A phenylalanine on a surface helix of epoxyqueuosine reductase marks this binding site. Its ring lies in a hydrophobic patch bordered by charged residues, and several side chains of the starting nanobody gather around it.

Target: MKFNVEKITQSLLEEGASLVGFADLSGLSPDITKSFPYAISIAVALNPAIIAKINNGPTADYFEEYKRVNLFLSDLGKFAAKLLFNHGYKSFPLEPTTENFNRKTLTTFLPHKTIATRAGLGWIGKSALLTTKQYGSAIRLTSVLTDCPLPTAEPNNKSQCGDCMVCVDSCPGHAPLGNNWDINHPRENFFNAFTCLETIIKLSKPVGIEGTVCGICIASCPWTQQYLTSHKPKSL

Starting nanobody: QLQLVESGGGLVQAGGSLRLSCTASGSVGFMGWFRQGPGKEREFVAVIEISSGTTYYVDSVKGRFTISRDNAKNTLYLQMNSLKSEDTAVYYCAAVRDFDSDRIYWGKGTRVTVSS

The predicted pose of the binder on its target:
């Protein structure tokens, strides 16, 4: 019986993935793709009750949810890799929190959000996070690189934030600059990672969080708010 | 287990210079320096994104401090020039794997004292 690649999506969704997409990596450098031509992009939505509480910065519950979902994504990646291996395909499951794959020199990380845009799951918001119509930016991502011929999606190359300025206005560190993401321009054109990191550390320390998580731009995003609202019986 | 080892602290006269080093046991996405002055909270000083080489400094040290790295040695440097008594602090090396990460890694710190 030949392997049915269309079943990969259904199997991952049954295992608890929120979104699954297939990316063509031919537009990316072989160095950062490990010469794999395809990827599976996997998203898991964060708990909406927890996300509703991070408008003013991270909470301990949010950090625990962040860690829980990252471990779950690691398991989903291994599950997908085992499926591919059992059908004769090579794969490389990336960790949701990046491990450095070049231990001796400057490394180039293959960003999960970049793969997710190639997989048609969403766009990079002004917040520098992957933003989806279904869950806003209230998601975590992982990816599995593979040689399996996948039915790859039409990639997103441009932001769908439009004229929205909510994350720009909400960020206490002024990390979103107000420009829209475009695949042809670097992150520094629309987002200041340094002021983001500085702000995260300031907000995380009083809560006792060892990681670098914030959540203000996640919770404030209208696409995230739409996700939170859709989990109630009635609109407000 | 990422480990960060600082060195290069010491006593220096105002207007003088000092160079701090931090060696990481593995690769990271960002490395930088924080400092904690007497009776003050730990504050950000400078950071570099490893992949791009892009740097960022707190305003109070711009033009006086320079962050740089040697990727072959996995070592971060902070060149501190035109030192002021306000720069007296314990300087901590820090690293994260990305700007959202499950852990911040800290060195043990190295003391810098600027005498007037």
């Amino acid at each position: 019986m030949k392997f049915n690649v269309e079943k990969i999506t259904q199997s991952l969704l049954e295992e608890g993935a929120s979104l699954v997409g297939f990316a063509d990596l031919s537009g990316l450098s072989p160095d950062i793709t490990k010469s794999f031509p395809y990827a599976i992009s996997i998203a898991v939505a964060l708990n909406p009750a927890i996300i509703a509480k991070i408008n003013n910065g991270p909470t301990a519950d949010y950090f625990e949810e962040y860690k829980r979902v990252n471990l779950f994504l690691s398991d989903l990646g291994k599950f997908a890799a085992k499926l591919l291996f059992n059908h004769g395909y090579k794969s490389f499951p990336l960790e949701p929190t990046t491990e450095n794959f070049n231990r001796k020199t400057l490394t180039t990380f293959l960003p999960h959000k970049t793969i997710a845009t190639r997989a048609g799951l969403g766009w990079i918001g002004k917040s520098a996070l992957l933003t989806t119509k279904q869950y806003g930016s209230a998601i975590r991502l992982t990816s599995v690189l593979t040689d399996c011929p996948l039915p790859t999606a039409e990639p997103n190359n441009k932001s769908q934030c439009g004229d929205c300025m909510v994350c720009v206005d909400s960020c206490p560190g002024h990390a979103p600059l107000g420009n829209n993401w475009d695949i042809n321009h670097p992150r520094e054109n629309f987002f200041n990672a340094f002021t983001c990191l500085e702000t995260i550390i300031k907000l995380s320390k009083p809560v006792g969080i060892e990681g670098t998580v914030c959540g203000i731009c996640i919770a404030s995003c209208p696409w995230t708010q739409q996700y939170l609202t859709s989990h109630k019986p009635k609109s407000l | 287990q990422l480990q960060l080892v600082e060195s290069g602290g010491g006593l220096v006269q105002a207007g003088g210079s000092l160079r701090l080093s931090c060696t990481a046991s593995g690769s990271v996405g960002f490395m930088g320096w924080f400092r904690q002055g007497p009776g003050k909270e730990r504050e950000f000083v400078a950071v570099i994104e490893i992949s791009s080489g892009t740097t960022y400094y707190v305003d109070s040290v711009k033009g006086r401090f320079t962050i740089s790295r040697d990727n072959a040695k996995n070592t971060l440097y902070l060149q501190m020039n035109s030192l002021k008594s306000e720069d007296t602090a314990v300087y901590y090396c820090a690293a994260v794997r990305d700007f959202d990460s499950d852990r911040i890694y800290w060195g043990k710190g190295t003391r810098v004292t600027v005498s007037s």

Every structure and binding effect described here is computed, not measured. Numbering is sequential along each chain and follows no antibody scheme. All changes are in the binder.

## Phe99 to Leu

Due to the change of Phe99 to Leu, the predicted interaction is greatly reinforced. The ring lies against target Phe191, whereas leucine meets target Ala193 and Leu197, keeping the backbone hydrogen bond to Thr212. Binder Ile50 and Asp100 gain contacts with target Phe101 and Tyr66, respectively. A smaller, branched side chain probably seats the loop better. This candidate becomes the working design.

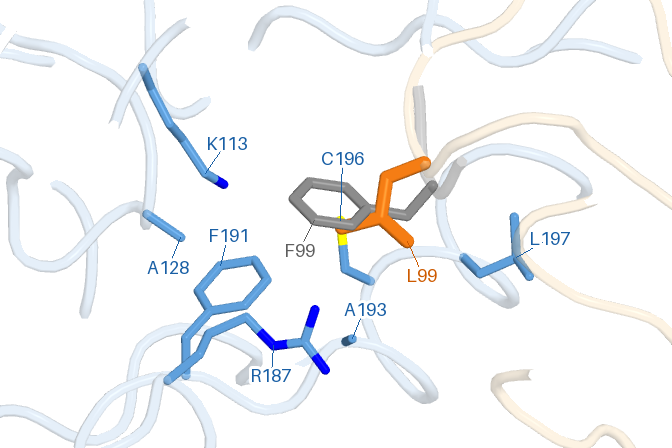
Phe99 to Leu, with the old side chain gray, the new one orange, and target residues including Phe191, Ala193 and Leu197 blue. Each close-up shows one of several predicted models, with close polar atoms joined by dashes; the discussion ignores those that don't recur across predictions.

## Leu99 to Gly

If Leu99 is changed to Gly, the nanobody is expected to bind far less strongly. No reliable bound arrangement emerges, but losing the side chain presumably leaves target Ala193 and Leu197 less covered and loosens the loop. Leucine stays.

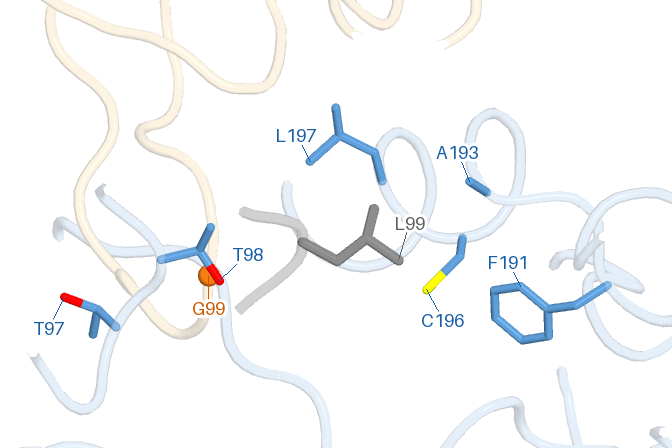
Leu99 to Gly, laid onto the earlier pose beside target Ala193 and Leu197.

## Phe30 to Ile

The prediction is that Phe30 to Ile weakens binding. Phenylalanine spans target Phe194, the site's landmark ring, and Leu197; isoleucine reaches only Leu197. Binder Asp100 also loses its hydrogen bond to target Tyr66. The broader aromatic surface seems useful and is retained.

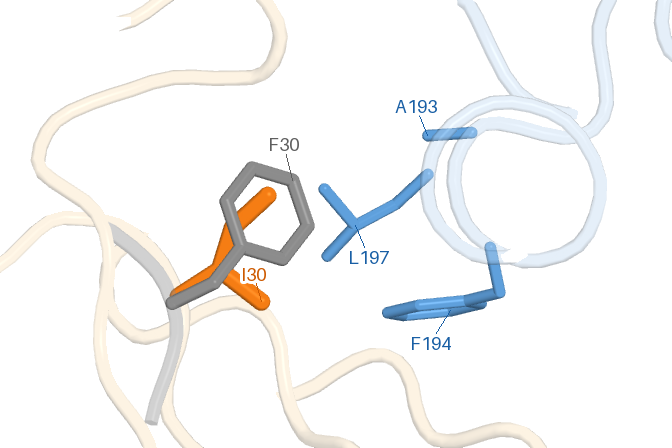
Phe30 to Ile beside target Ala193, Phe194 and Leu197.

## Arg103 to Tyr

Where binder Arg103 becomes Tyr, computed affinity falls steeply. Arginine only grazes target Glu210 and Gly211, and the candidate cannot be placed with confidence, so the contacts leave the loss unexplained. Arginine remains.

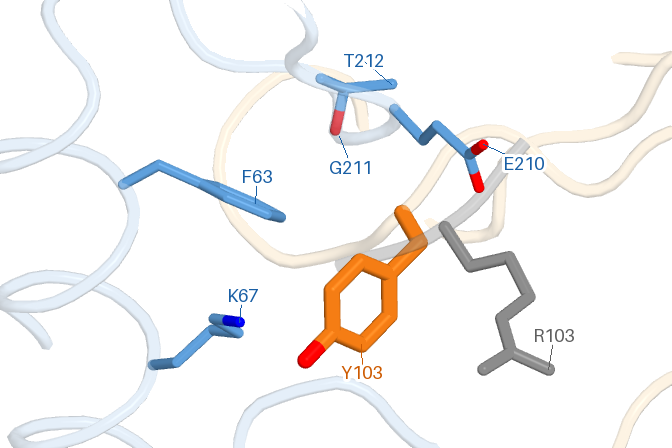
Arg103 to Tyr near target Glu210, Gly211 and Thr212.

## Tyr56 to Phe

Predicted affinity after Tyr56 to Phe is about unchanged. Either ring rests against target Phe194, suggesting that the hydroxyl adds little in this setting. The working design keeps tyrosine.

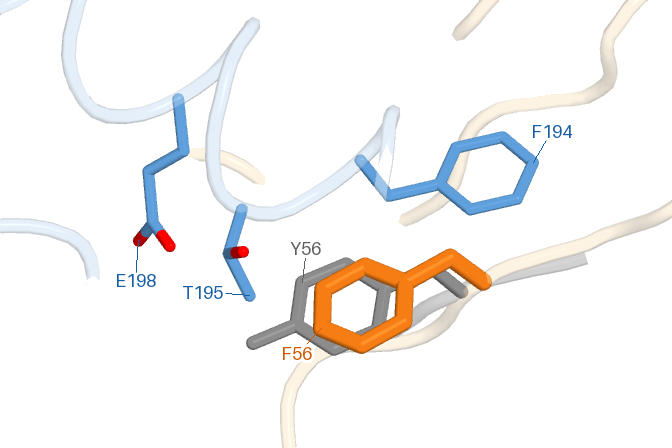
Tyr56 to Phe beside target Phe194, Thr195 and Glu198.

## Arg97 to Pro

All told, the Arg97 to Pro candidate is predicted to bind more strongly. A salt bridge with target Glu99 gives way to a backbone hydrogen bond with Thr98. Binder Phe44 now meets target Glu198, while binder Tyr56 hydrogen-bonds to that glutamate and touches target Thr195. Proline may stiffen the loop in a favorable shape. The change is carried forward.

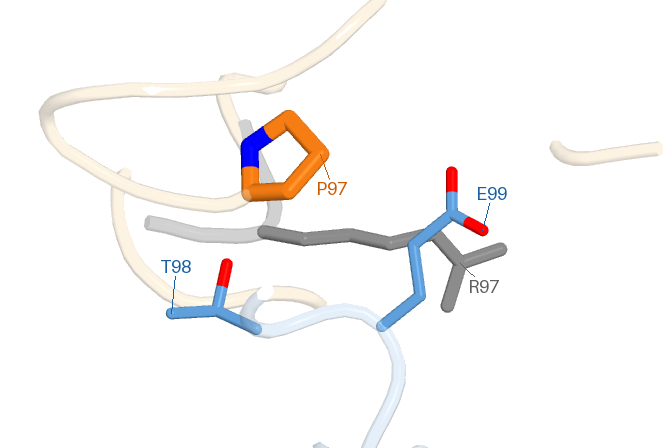
Arg97 to Pro beside target Thr98 and Glu99.

## Leu99 to Met and Asp100 to Lys

With Leu99 changed to Met and Asp100 to Lys, the modelled interaction is severely undermined. Methionine trades target Leu197 for Phe191, lysine forfeits the salt bridge with target Arg140, and the nanobody shifts. Poorer hydrophobic fit and a positive charge near arginine are both plausible causes, but their effects cannot be separated. Neither change is kept.

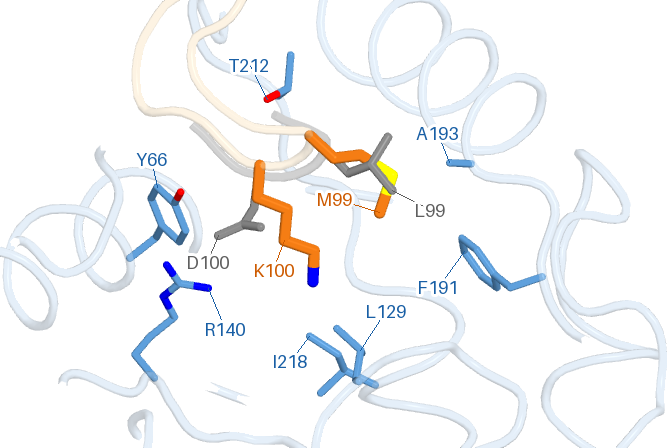
Leu99 to Met and Asp100 to Lys near target Tyr66, Arg140 and Phe191.

## Arg103 to Tyr alongside Pro97

If binder Arg103 becomes Tyr with Pro97 present, binding is expected to be weaker. Both side chains merely brush target Glu210 and Gly211, though tyrosine loses a faint contact with Glu99. Binder Asp102 exchanges contact with target Lys67 for a hydrogen bond to Asn70. Positive charge may suit the nearby glutamates, but the contacts give no clear cause. Arginine stays.

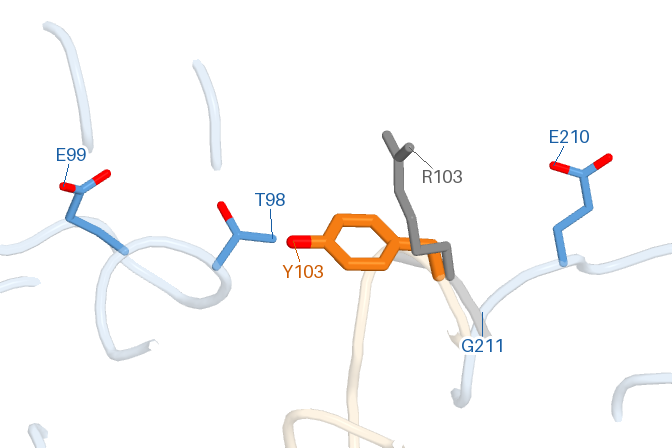
Arg103 to Tyr near target Glu99, Glu210 and Gly211.

## Glu49 to Asp

The expectation is that Glu49 to Asp weakens binding. Both acids form a salt bridge with target Arg187, touch Phe194 and lie near the like charge of Glu188. Binder Ile104 loses contact with target Gly211. The shorter side chain may hold the bridge in poorer geometry, and glutamate is retained.

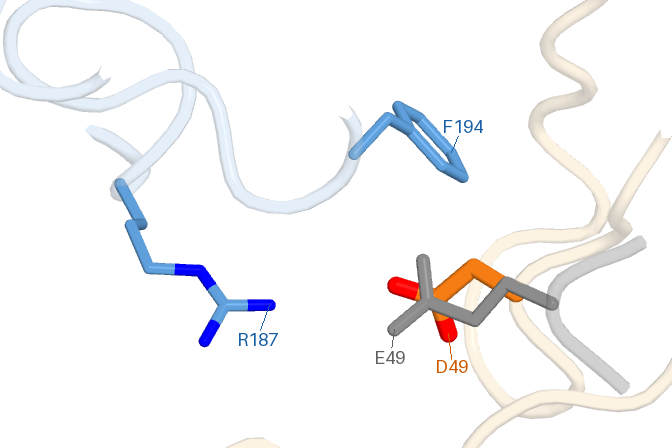
Glu49 to Asp beside target Arg187 and Phe194.

## Val96 to Ala

Where Val96 becomes Ala, predicted affinity drops sharply. Valine presses against target Leu197, whereas alanine only skims Thr212. Binder Leu99 also loses contact with target Cys196. Removing two methyl groups probably opens a gap in the hydrophobic center, and the working design keeps valine.

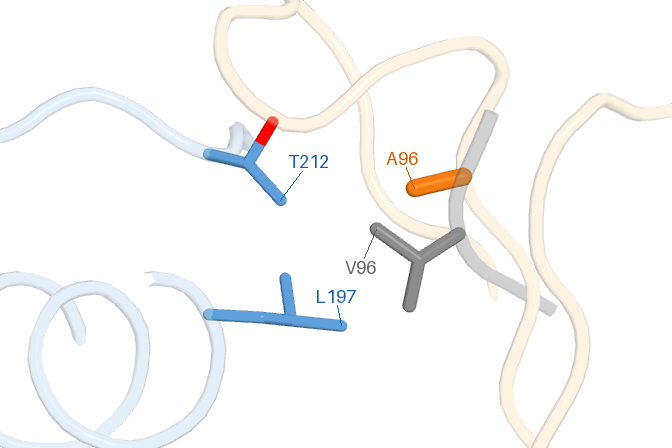
Val96 to Ala beside target Leu197 and Thr212.

## Ser27 to Phe and Thr54 to Ser

Computed affinity after Ser27 to Phe and Thr54 to Ser is improved. Ser27 scarcely reaches target Phe101 and Arg103, but the new ring settles against target Leu106, as does binder Asn71. Position 54 touches target Phe194 either way. Added hydrophobic contact may help, though neither change is tested alone. Both enter the working design.

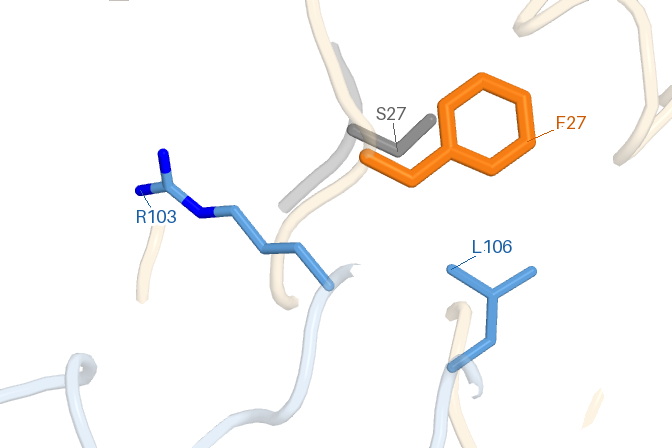
Ser27 to Phe beside target Arg103 and Leu106.

## Asp100 to Ser

Overall, the Asp100 to Ser candidate is predicted to bind about as strongly. Serine replaces the salt bridge to target Arg140 with a hydrogen bond and still bonds to Tyr66. A small polar group apparently suffices without a charge. Aspartate stays.

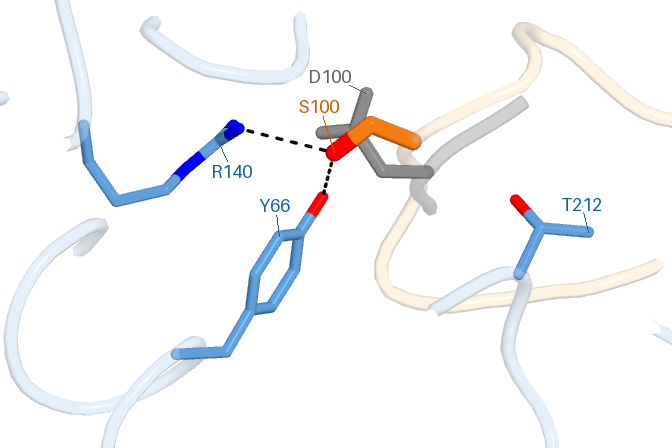
Asp100 to Ser near target Tyr66, Arg140 and Thr212.

## Ser51 to Tyr

With Ser51 changed to Tyr, the predicted strength of the interaction is essentially undisturbed. Serine hardly touches the target, while tyrosine lies against its Thr107 and Thr108. However, binder Phe27 and Ile50 lose target Leu106, and binder Pro97 loses its close fit with target Thr98. Gains and losses may cancel, and serine remains.

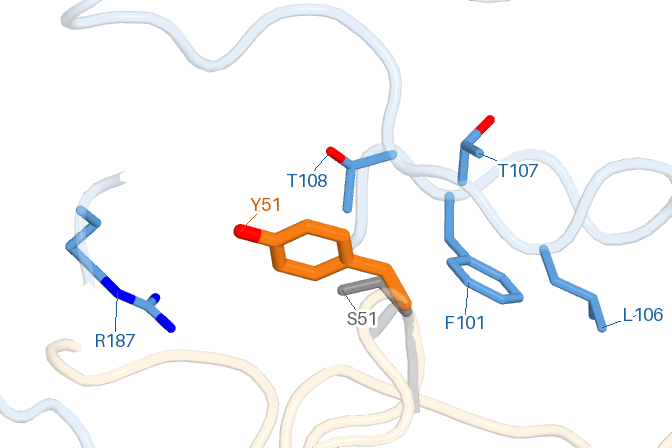
Ser51 to Tyr beside target Leu106, Thr107 and Thr108.

## Glu49 to Asp alongside Phe27 and Ser54

If Glu49 becomes Asp in this background, the nanobody is expected to bind less strongly. The bridge to target Arg187 survives, but binder Phe27, Ile50 and Asn71 all lose target Leu106. Holding the bridge with a shorter reach may disturb contacts elsewhere. Glutamate stays.

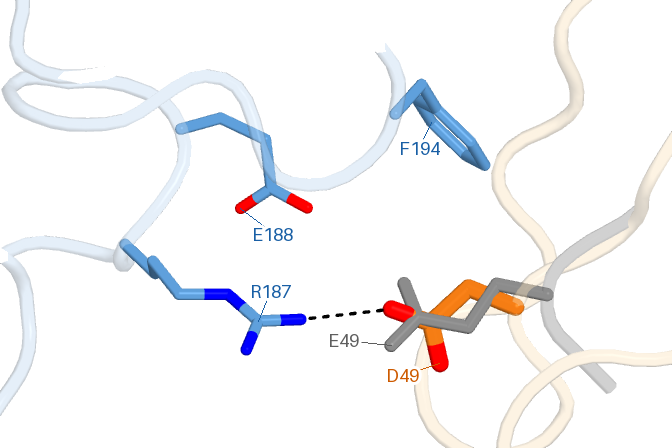
Glu49 to Asp beside target Arg187, Glu188 and Phe194.

## The design and its site

The best design combines Phe99 to Leu, Arg97 to Pro, Ser27 to Phe and Thr54 to Ser. Its interface is modelled with confidence, and it is predicted to bind far better than the start.

Final nanobody: QLQLVESGGGLVQAGGSLRLSCTASGFVGFMGWFRQGPGKEREFVAVIEISSGSTYYVDSVKGRFTISRDNAKNTLYLQMNSLKSEDTAVYYCAAVPDLDSDRIYWGKGTRVTVSS

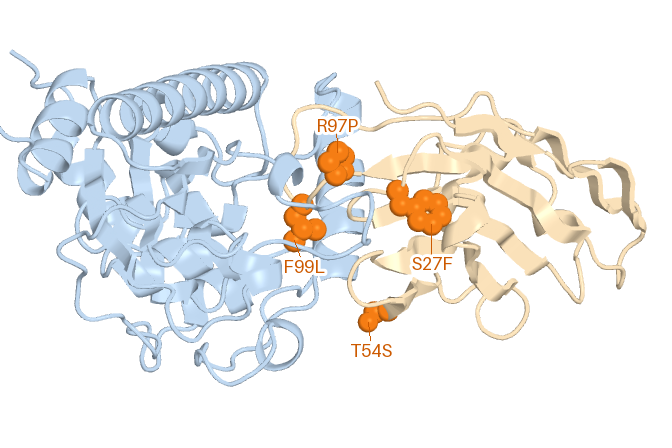
The final complex, with the target pale blue, the binder pale orange and the changed side chains as orange spheres.

The predictions favor a close hydrophobic fit over target Ala193, Phe194 and Leu197. The binder supplies it with an aromatic ring at 30, valine at 96 and leucine at 99, where neither the larger phenylalanine nor glycine does as well. They also favor proline at 97, beside the stretch of backbone that hydrogen-bonds to target Thr212, and the pairing of Phe27 with Ser54.

Around this center, the predictions favor glutamate at binder position 49 for target Arg187, and accept aspartate or serine at 100 for target Tyr66 and Arg140. Binder positions 51 and 56 tolerate the alternatives tried. The changes to avoid are trimming the favored side chains at 30, 49, 96 or 99, placing tyrosine at 103, and combining methionine at 99 with lysine at 100.